# Fitting a minibinder to a phage gp6-like connector protein

This site poses a problem of mixed chemistry: aromatic rings and methionines lie among acidic and basic side chains, on a largely helical surface beside the start of the chain. A binder must cover nonpolar groups while leaving charged ones with partners or water. The target is a phage gp6-like head-tail connector protein from Lachnospiraceae, and the binder has 86 residues. All structures and effects described here are model predictions, untested by experiment.

Target sequence: MTAYVEYEFYANDYLNGKQNVIDEKDFSYWAFMASAEIARNTFNRIDTAAIPDEARYCCCEIAEKLCAFEKMKDDSGRILQSYGNDGETGTYMAGDMTENAVNNSIHKIIRKWLGNTGLLYCGV

Starting binder: MSKKEKLEEVMEDIEEIIPELRDPDSSHYSPRVARALEKVLEEWRENRGDVDAVLEVLEEEKEEVAPANSLISRFLEILIELLEQD

Predicted starting complex, target first:
């Protein structure tokens, strides 16, 4: 599949003056991973010749989330999850709970951007 | 799209991420993971008409990658699922 977004969109349209999470040299890597997540959740419906803007923004946000998960990993490959008092502090998660944290974050981002697009509907 | 065409797209996606795994200046530098993905591409280049043989190597290398990089393993899992869709 083709990645849904290129670095120029991320830098200019998505960031719009915000500090970048992903460096230009790494963006393609995360963009391909994020595009796979969206394709999974949209049943591969998105035509790469006509990518909706909602999917491009979604791709950028997922790419940043995945990059953040990678940076939070420790030597054992577990993702650090932060908790606090009505906030969060750092703790390590078991491996299967790490997968749930990634899944939950991805699904929240996808619903945020694509929830009103019809792309998530599983009709049958 | 045929499974052979889907497999070609999957291989192109894998080709796109290998340079960062081979780049020592990248935060993703991982020659071990890069080599695993290159084995998948080598199988595909030699057996383009045998989708099942390439998928077997892809599954094997996904499992090899999992301890070293769980997010790349997740990415490969998604690609396999997309290949197997109707």
């Amino acid at each position: 599949m083709t990645a849904y977004v290129e670095y120029e969109f991320y830098a200019n349209d998505y960031l719009n003056g915000k500090q970048n999470v992903i460096d230009e040299k790494d963006f393609s890597y995360w963009a391909f991973m994020a595009s796979a997540e969206i394709a999974r959740n949209t049943f591969n419906r998105i035509d790469t010749a006509a990518i909706p803007d909602e999917a491009r923004y979604c791709c950028c946000e997922i790419a940043e989330k995945l990059c953040a998960f990678e940076k939070m990993k420790d030597d054992s490959g577990r993702i650090l999850q932060s908790y606090g008092n009505d906030g969060e502090t750092g703790t390590y998660m078991a491996g299967d709970m790490t997968e749930n944290a990634v899944n939950n974050s991805i699904h929240k981002i996808i619903r945020k951007w694509l929830g009103n697009t019809g792309l998530l509907y599983c009709g049958v | 799209m045929s499974k052979k065409e889907k497999l070609e797209e999957v291989m192109e996606d894998i080709e796109e991420i290998i340079p960062e795994l081979r780049d020592p200046d990248s935060s993703h530098y991982s020659p071990r993971v890069a080599r695993a993905l290159e084995k998948v591409l080598e199988e595909w280049r030699e057996n383009r008409g045998d989708v099942d043989a390439v998928l077997e190597v892809l599954e094997e290398e996904k499992e090899e990658v999992a301890p070293a990089n769980s997010l790349i393993s997740r990415f490969l899992e998604i690609l396999i699922e997309l290949l197997e869709q109707d």

Each round substitutes residues in the incumbent, the best binder so far, and compares the result with it.

## Round 1: P67G

P67G leaves predicted binding essentially unchanged. Neither proline nor glycine at this position in binder helix 3 makes steady contact with the target, and the starting design remains the incumbent.

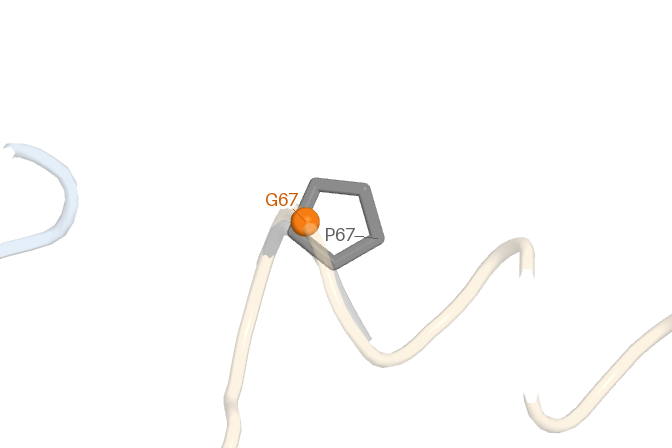
P67G, with no target residue near enough to draw; close-ups show old side chains in gray, new ones in orange and target residues in blue. Dashes in these pictures mark polar contacts in a single prediction; the text goes by what most predictions agree on, which may be fewer bonds.

## Round 2: E20K and R74F

Together, E20K and R74F make a far poorer predicted binder. In the incumbent, Glu20 of helix 1 lies against target Asp26 and Tyr29, while Arg74 of helix 4 forms salt bridges with target Glu37 and Glu99 and hydrogen-bonds to Asn103. Phenylalanine can make none of those bonds, but the variant cannot be placed reliably, and the substitutions' effects cannot be separated.

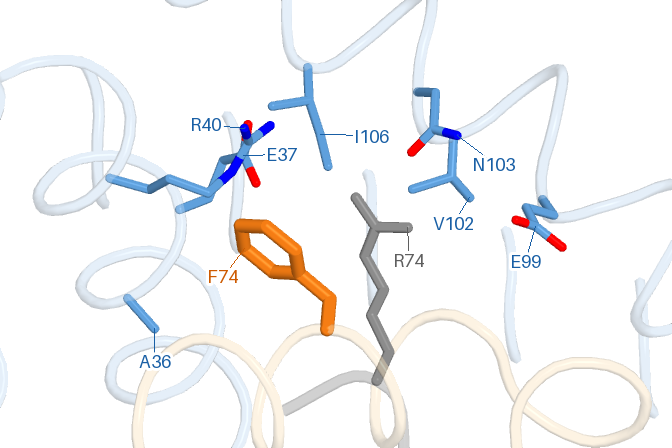
R74F, with target residues including Glu37, Arg40, Glu99 and Asn103.

## Round 3: H28F

H28F is expected to help greatly, and this variant becomes the incumbent. His28, in a binder loop, touches target Tyr29 and Trp30 and hydrogen-bonds to the latter. Phe28 gives up that bond, keeps both aromatic neighbors and also reaches target Asp26. A larger, less polar ring probably suits this aromatic patch better.

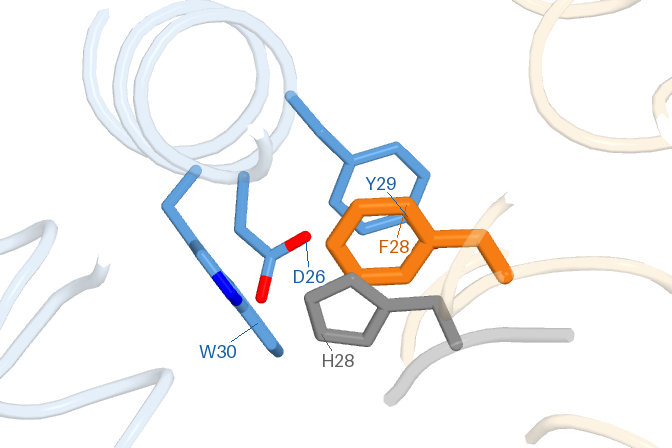
H28F beside target Asp26, Tyr29 and Trp30.

## Round 4: F28Y and I78L

The combination of F28Y and I78L ranks far worse. It adds a hydroxyl to the ring beside target Tyr29 and Trp30, and moves the branch point of a helix 4 side chain resting on target Ala36, Glu37 and Arg40. The binding arrangement becomes uncertain, and either substitution could be responsible.

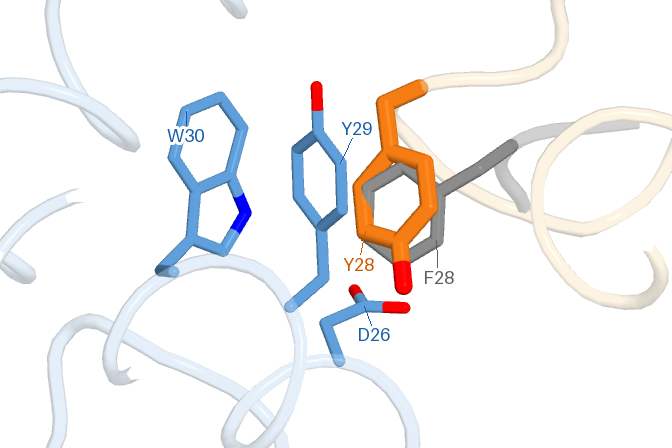
F28Y with target Asp26, Tyr29 and Trp30.

## Round 5: D13I

D13I gives a poorer predicted binder. Asp13, in binder helix 1, touches target Met1 and Phe32 and hydrogen-bonds to the Met1 backbone. Isoleucine keeps the touching contacts but loses the bond and the negative charge, suggesting that nonpolar coverage alone is insufficient here.

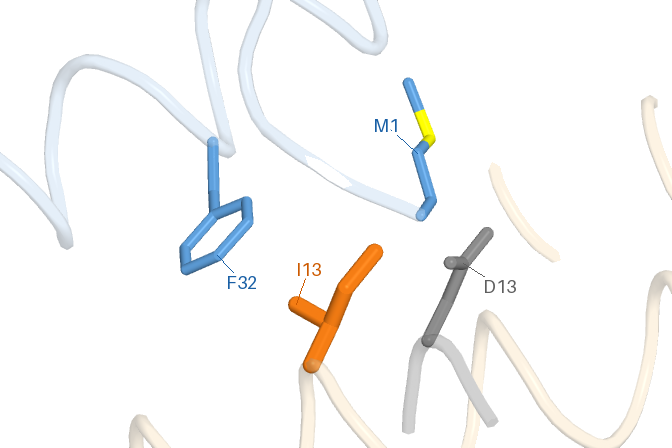
D13I beside target Met1 and Phe32.

## Round 6: D13H

With D13H, the design ranks far worse. Histidine preserves both contacts and even the backbone hydrogen bond, so losing that bond cannot be the general explanation. Aspartate's charge may be what matters, perhaps because the target's positively charged amino terminus is nearby.

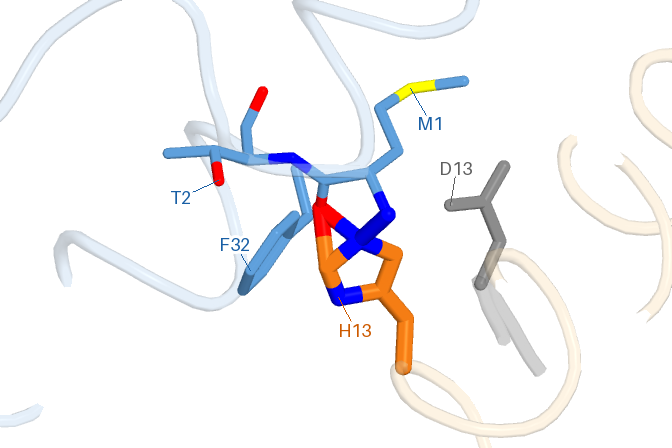
D13H with target Met1, Thr2 and Phe32.

## Round 7: D13N and E16T

Pairing D13N with E16T is expected to hurt badly. Asn13 touches target Met1 but loses the backbone bond and the Phe32 contact, while Thr16, like Glu16, lies against target Phe32. Binder helix 1 loses two negative charges at once, so the cost cannot be assigned to either.

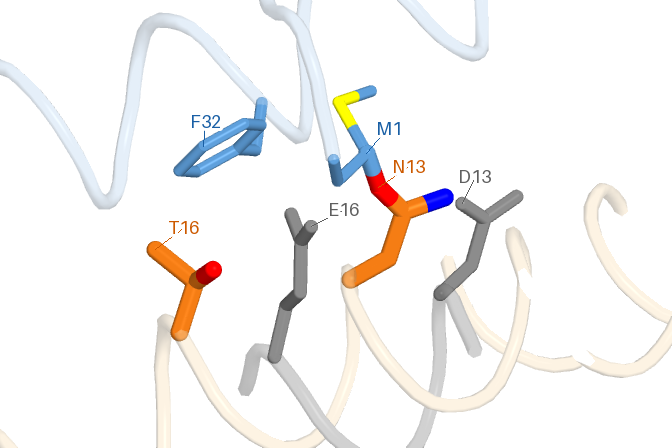
D13N and E16T near target Met1 and Phe32.

## Round 8: S27A

S27A yields a much poorer predicted binder. The binder's loop residue Ser27 hydrogen-bonds to target Lys25 and Asp26, whereas alanine merely grazes Lys25. Binder residues 13 and 17 also lose contact with target Phe32, so the small hydroxyl may help position more than its own loop.

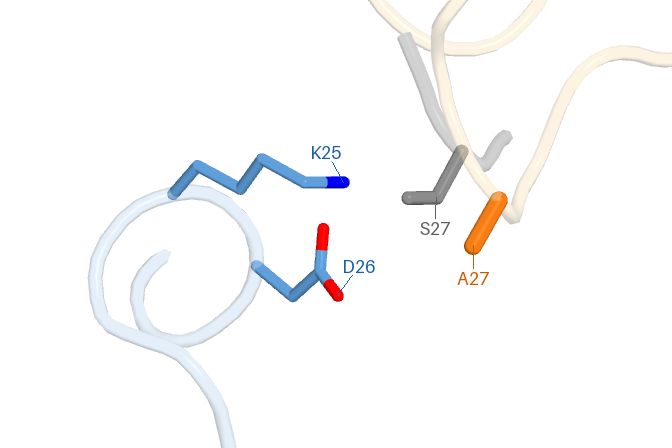
S27A beside target Lys25 and Asp26.

## Round 9: R74Y

R74Y ranks far worse, and the model finds no dependable placement for it. Tyrosine can donate a hydrogen bond but cannot replace arginine's salt bridges to target Glu37 and Glu99. Those attractions seem to outweigh any repulsion from nearby target Arg40.

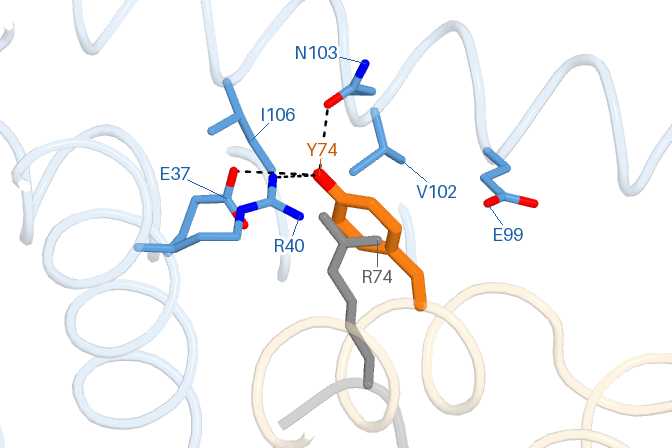
R74Y among target residues including Glu37, Arg40, Glu99 and Asn103.

## Round 10: R74I and L82I

Predicted binding is much poorer with R74I and L82I. Isoleucine removes the charge at binder position 74 and reshapes position 82, which touches target Ala39 from helix 4. The complex is too uncertain for new contacts to be read. Losing arginine could suffice, leaving the effect of L82I unknown.

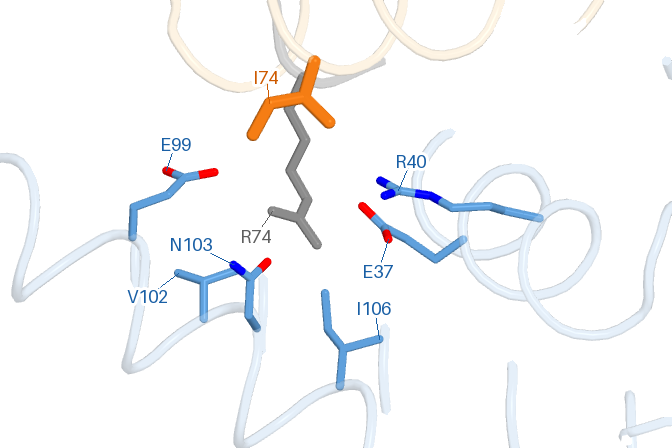
R74I laid onto the incumbent's pose, with target residues including Glu37, Glu99 and Asn103.

## Round 11: E20F and F75L

E20F with F75L makes a better predicted binder, and both enter the incumbent. Glu20 touches target Tyr29, while Phe20 covers both Tyr29 and Ser28, plausibly a better match for an aromatic neighbor. In binder helix 4, the smaller Leu75 retains phenylalanine's contacts with target Phe32 and Met33 but no longer reaches Ala36. The gain belongs to the pair, since neither is tested alone.

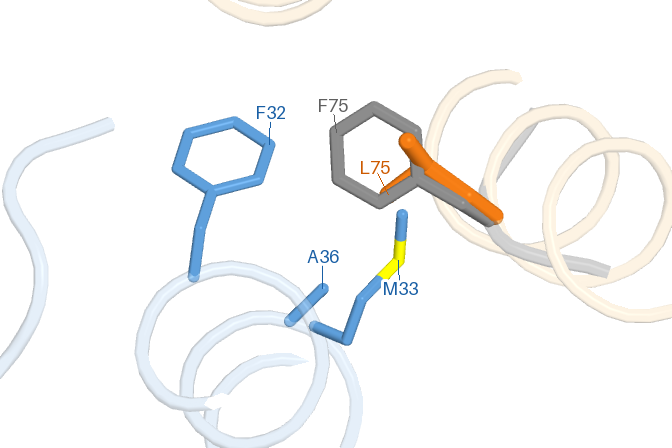
F75L against target Phe32, Met33 and Ala36.

## Round 12: R74M

R74M is expected to hurt greatly. In this incumbent, Arg74 forms a salt bridge with target Glu37 and a hydrogen bond with Asn103, and methionine only brushes those residues. A long, flexible side chain apparently cannot stand in for the charged, hydrogen-bonding tip.

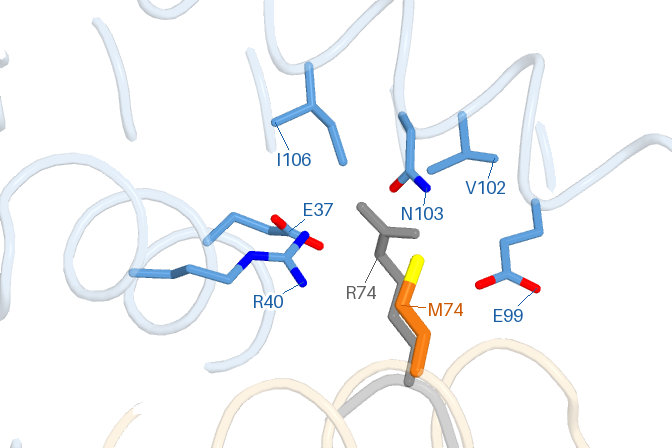
R74M with target residues including Glu37, Arg40 and Asn103.

## Round 13: L75R

The L75R variant ranks far worse. Arginine keeps leucine's contacts with target Phe32 and Met33, reaches Ala36 and hydrogen-bonds to the Phe32 backbone. However, binder residues 17 and 72 lose touch with target Tyr29. Placing a charge on this nonpolar patch probably costs more than the new bond repays.

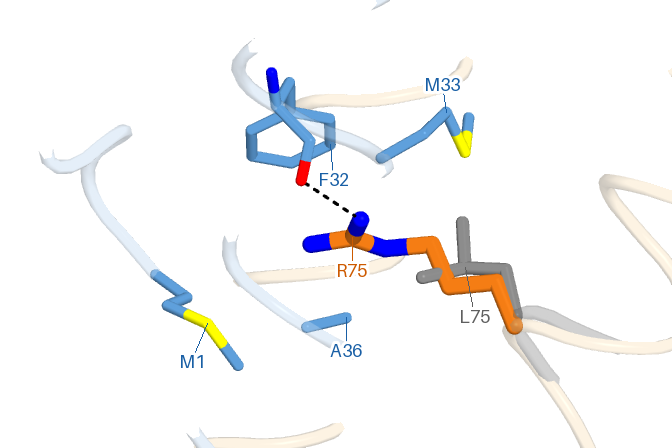
L75R with target Met1, Phe32, Met33 and Ala36.

## Round 14: I17L

I17L is expected to help, and it joins the incumbent. Like isoleucine, leucine in binder helix 1 contacts target Tyr29 and Phe32, but it also reaches Met1. Binder Asp13 shifts its hydrogen bonding from target Met1 to Thr2, and Glu16 takes up the Met1 backbone. The different branching may seat this helix better against the start of the target chain.

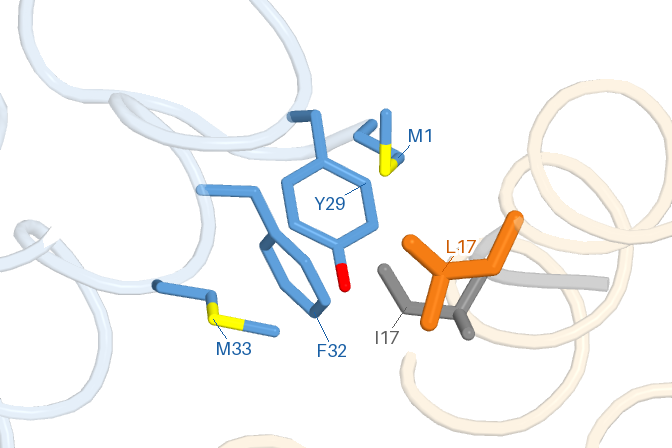
I17L among target Met1, Tyr29, Phe32 and Met33.

## Round 15: S70P

S70P ranks about level with the incumbent, which stays. Ser70, in binder helix 4, hydrogen-bonds to target Lys73, while proline makes only glancing contact. That bond appears dispensable, although a new one from binder Gln85 to the target's Phe43 backbone may compensate.

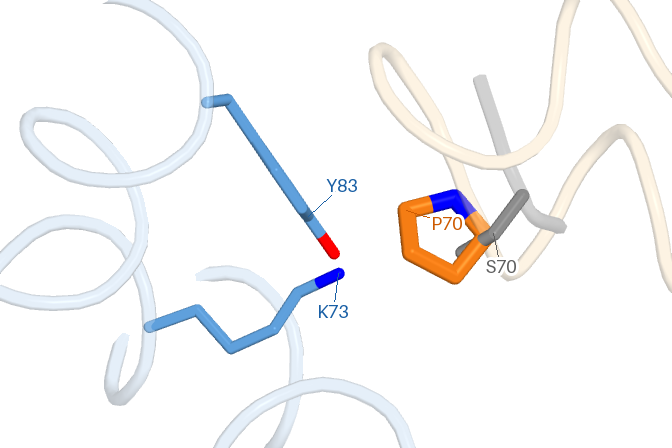
S70P near target Lys73 and Tyr83.

## Round 16: D13N

On its own, D13N gives a poorer predicted binder. The incumbent's Asp13 hydrogen-bonds to both the side chain and backbone of target Thr2. Asparagine bonds to the Met1 backbone instead and still touches Phe32. Since the two side chains are nearly the same shape, the result again points to charge.

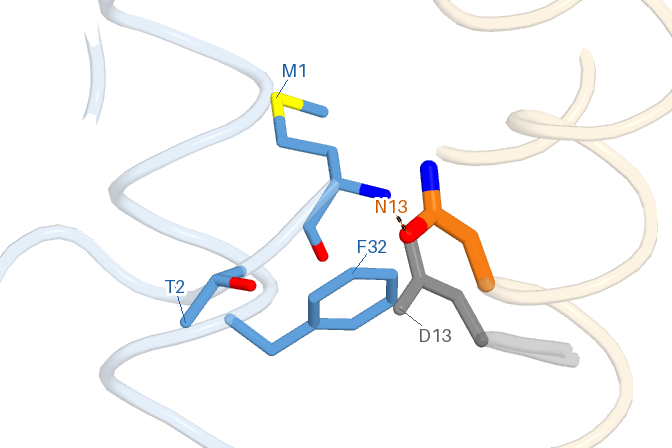
D13N with target Met1, Thr2 and Phe32.

## The resulting design

The best design is the round 14 incumbent, carrying I17L, E20F, H28F and F75L. It ranks far better than the start, and its interface is modelled with confidence.

Final binder: MSKKEKLEEVMEDIEELIPFLRDPDSSFYSPRVARALEKVLEEWRENRGDVDAVLEVLEEEKEEVAPANSLISRLLEILIELLEQD

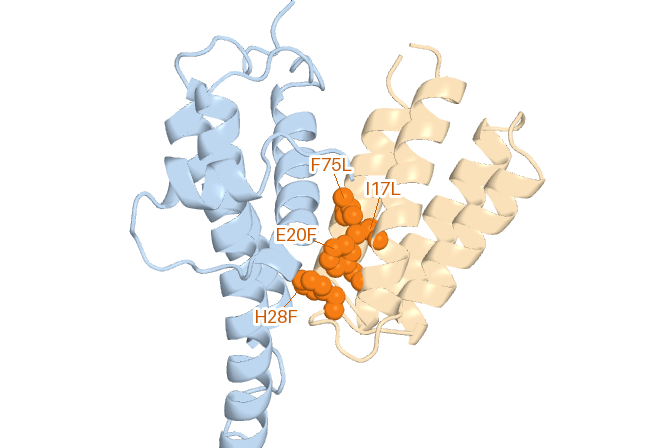
The whole final complex, with the target pale blue, the binder pale orange and side chains that differ from the start as orange spheres.

## What this target wants

The predictions favor nonpolar side chains over the target's Tyr29, Trp30 and Phe32: phenylalanine at binder position 28, leucine at 17, and Phe20 with Leu75, supported only as a pair. Binder Leu71, Ile78 and Leu82 extend the contact surface, though none is tested individually.

Around this patch, the predictions favor three polar anchors on the binder. Asp13 sits at the start of the target chain, Ser27 bonds to target Lys25 and Asp26, and Arg74 pairs with target Glu37 and Asn103. Binder Glu77 and Glu81 also form modelled salt bridges with target Arg40, but their value is untested.

The substitutions to avoid, by these predictions, are those that remove the charge at binder position 13 or 74, remove the hydroxyl at 27, or put arginine on the nonpolar surface at 75. Positions 67 and 70 each tolerate the one replacement tried.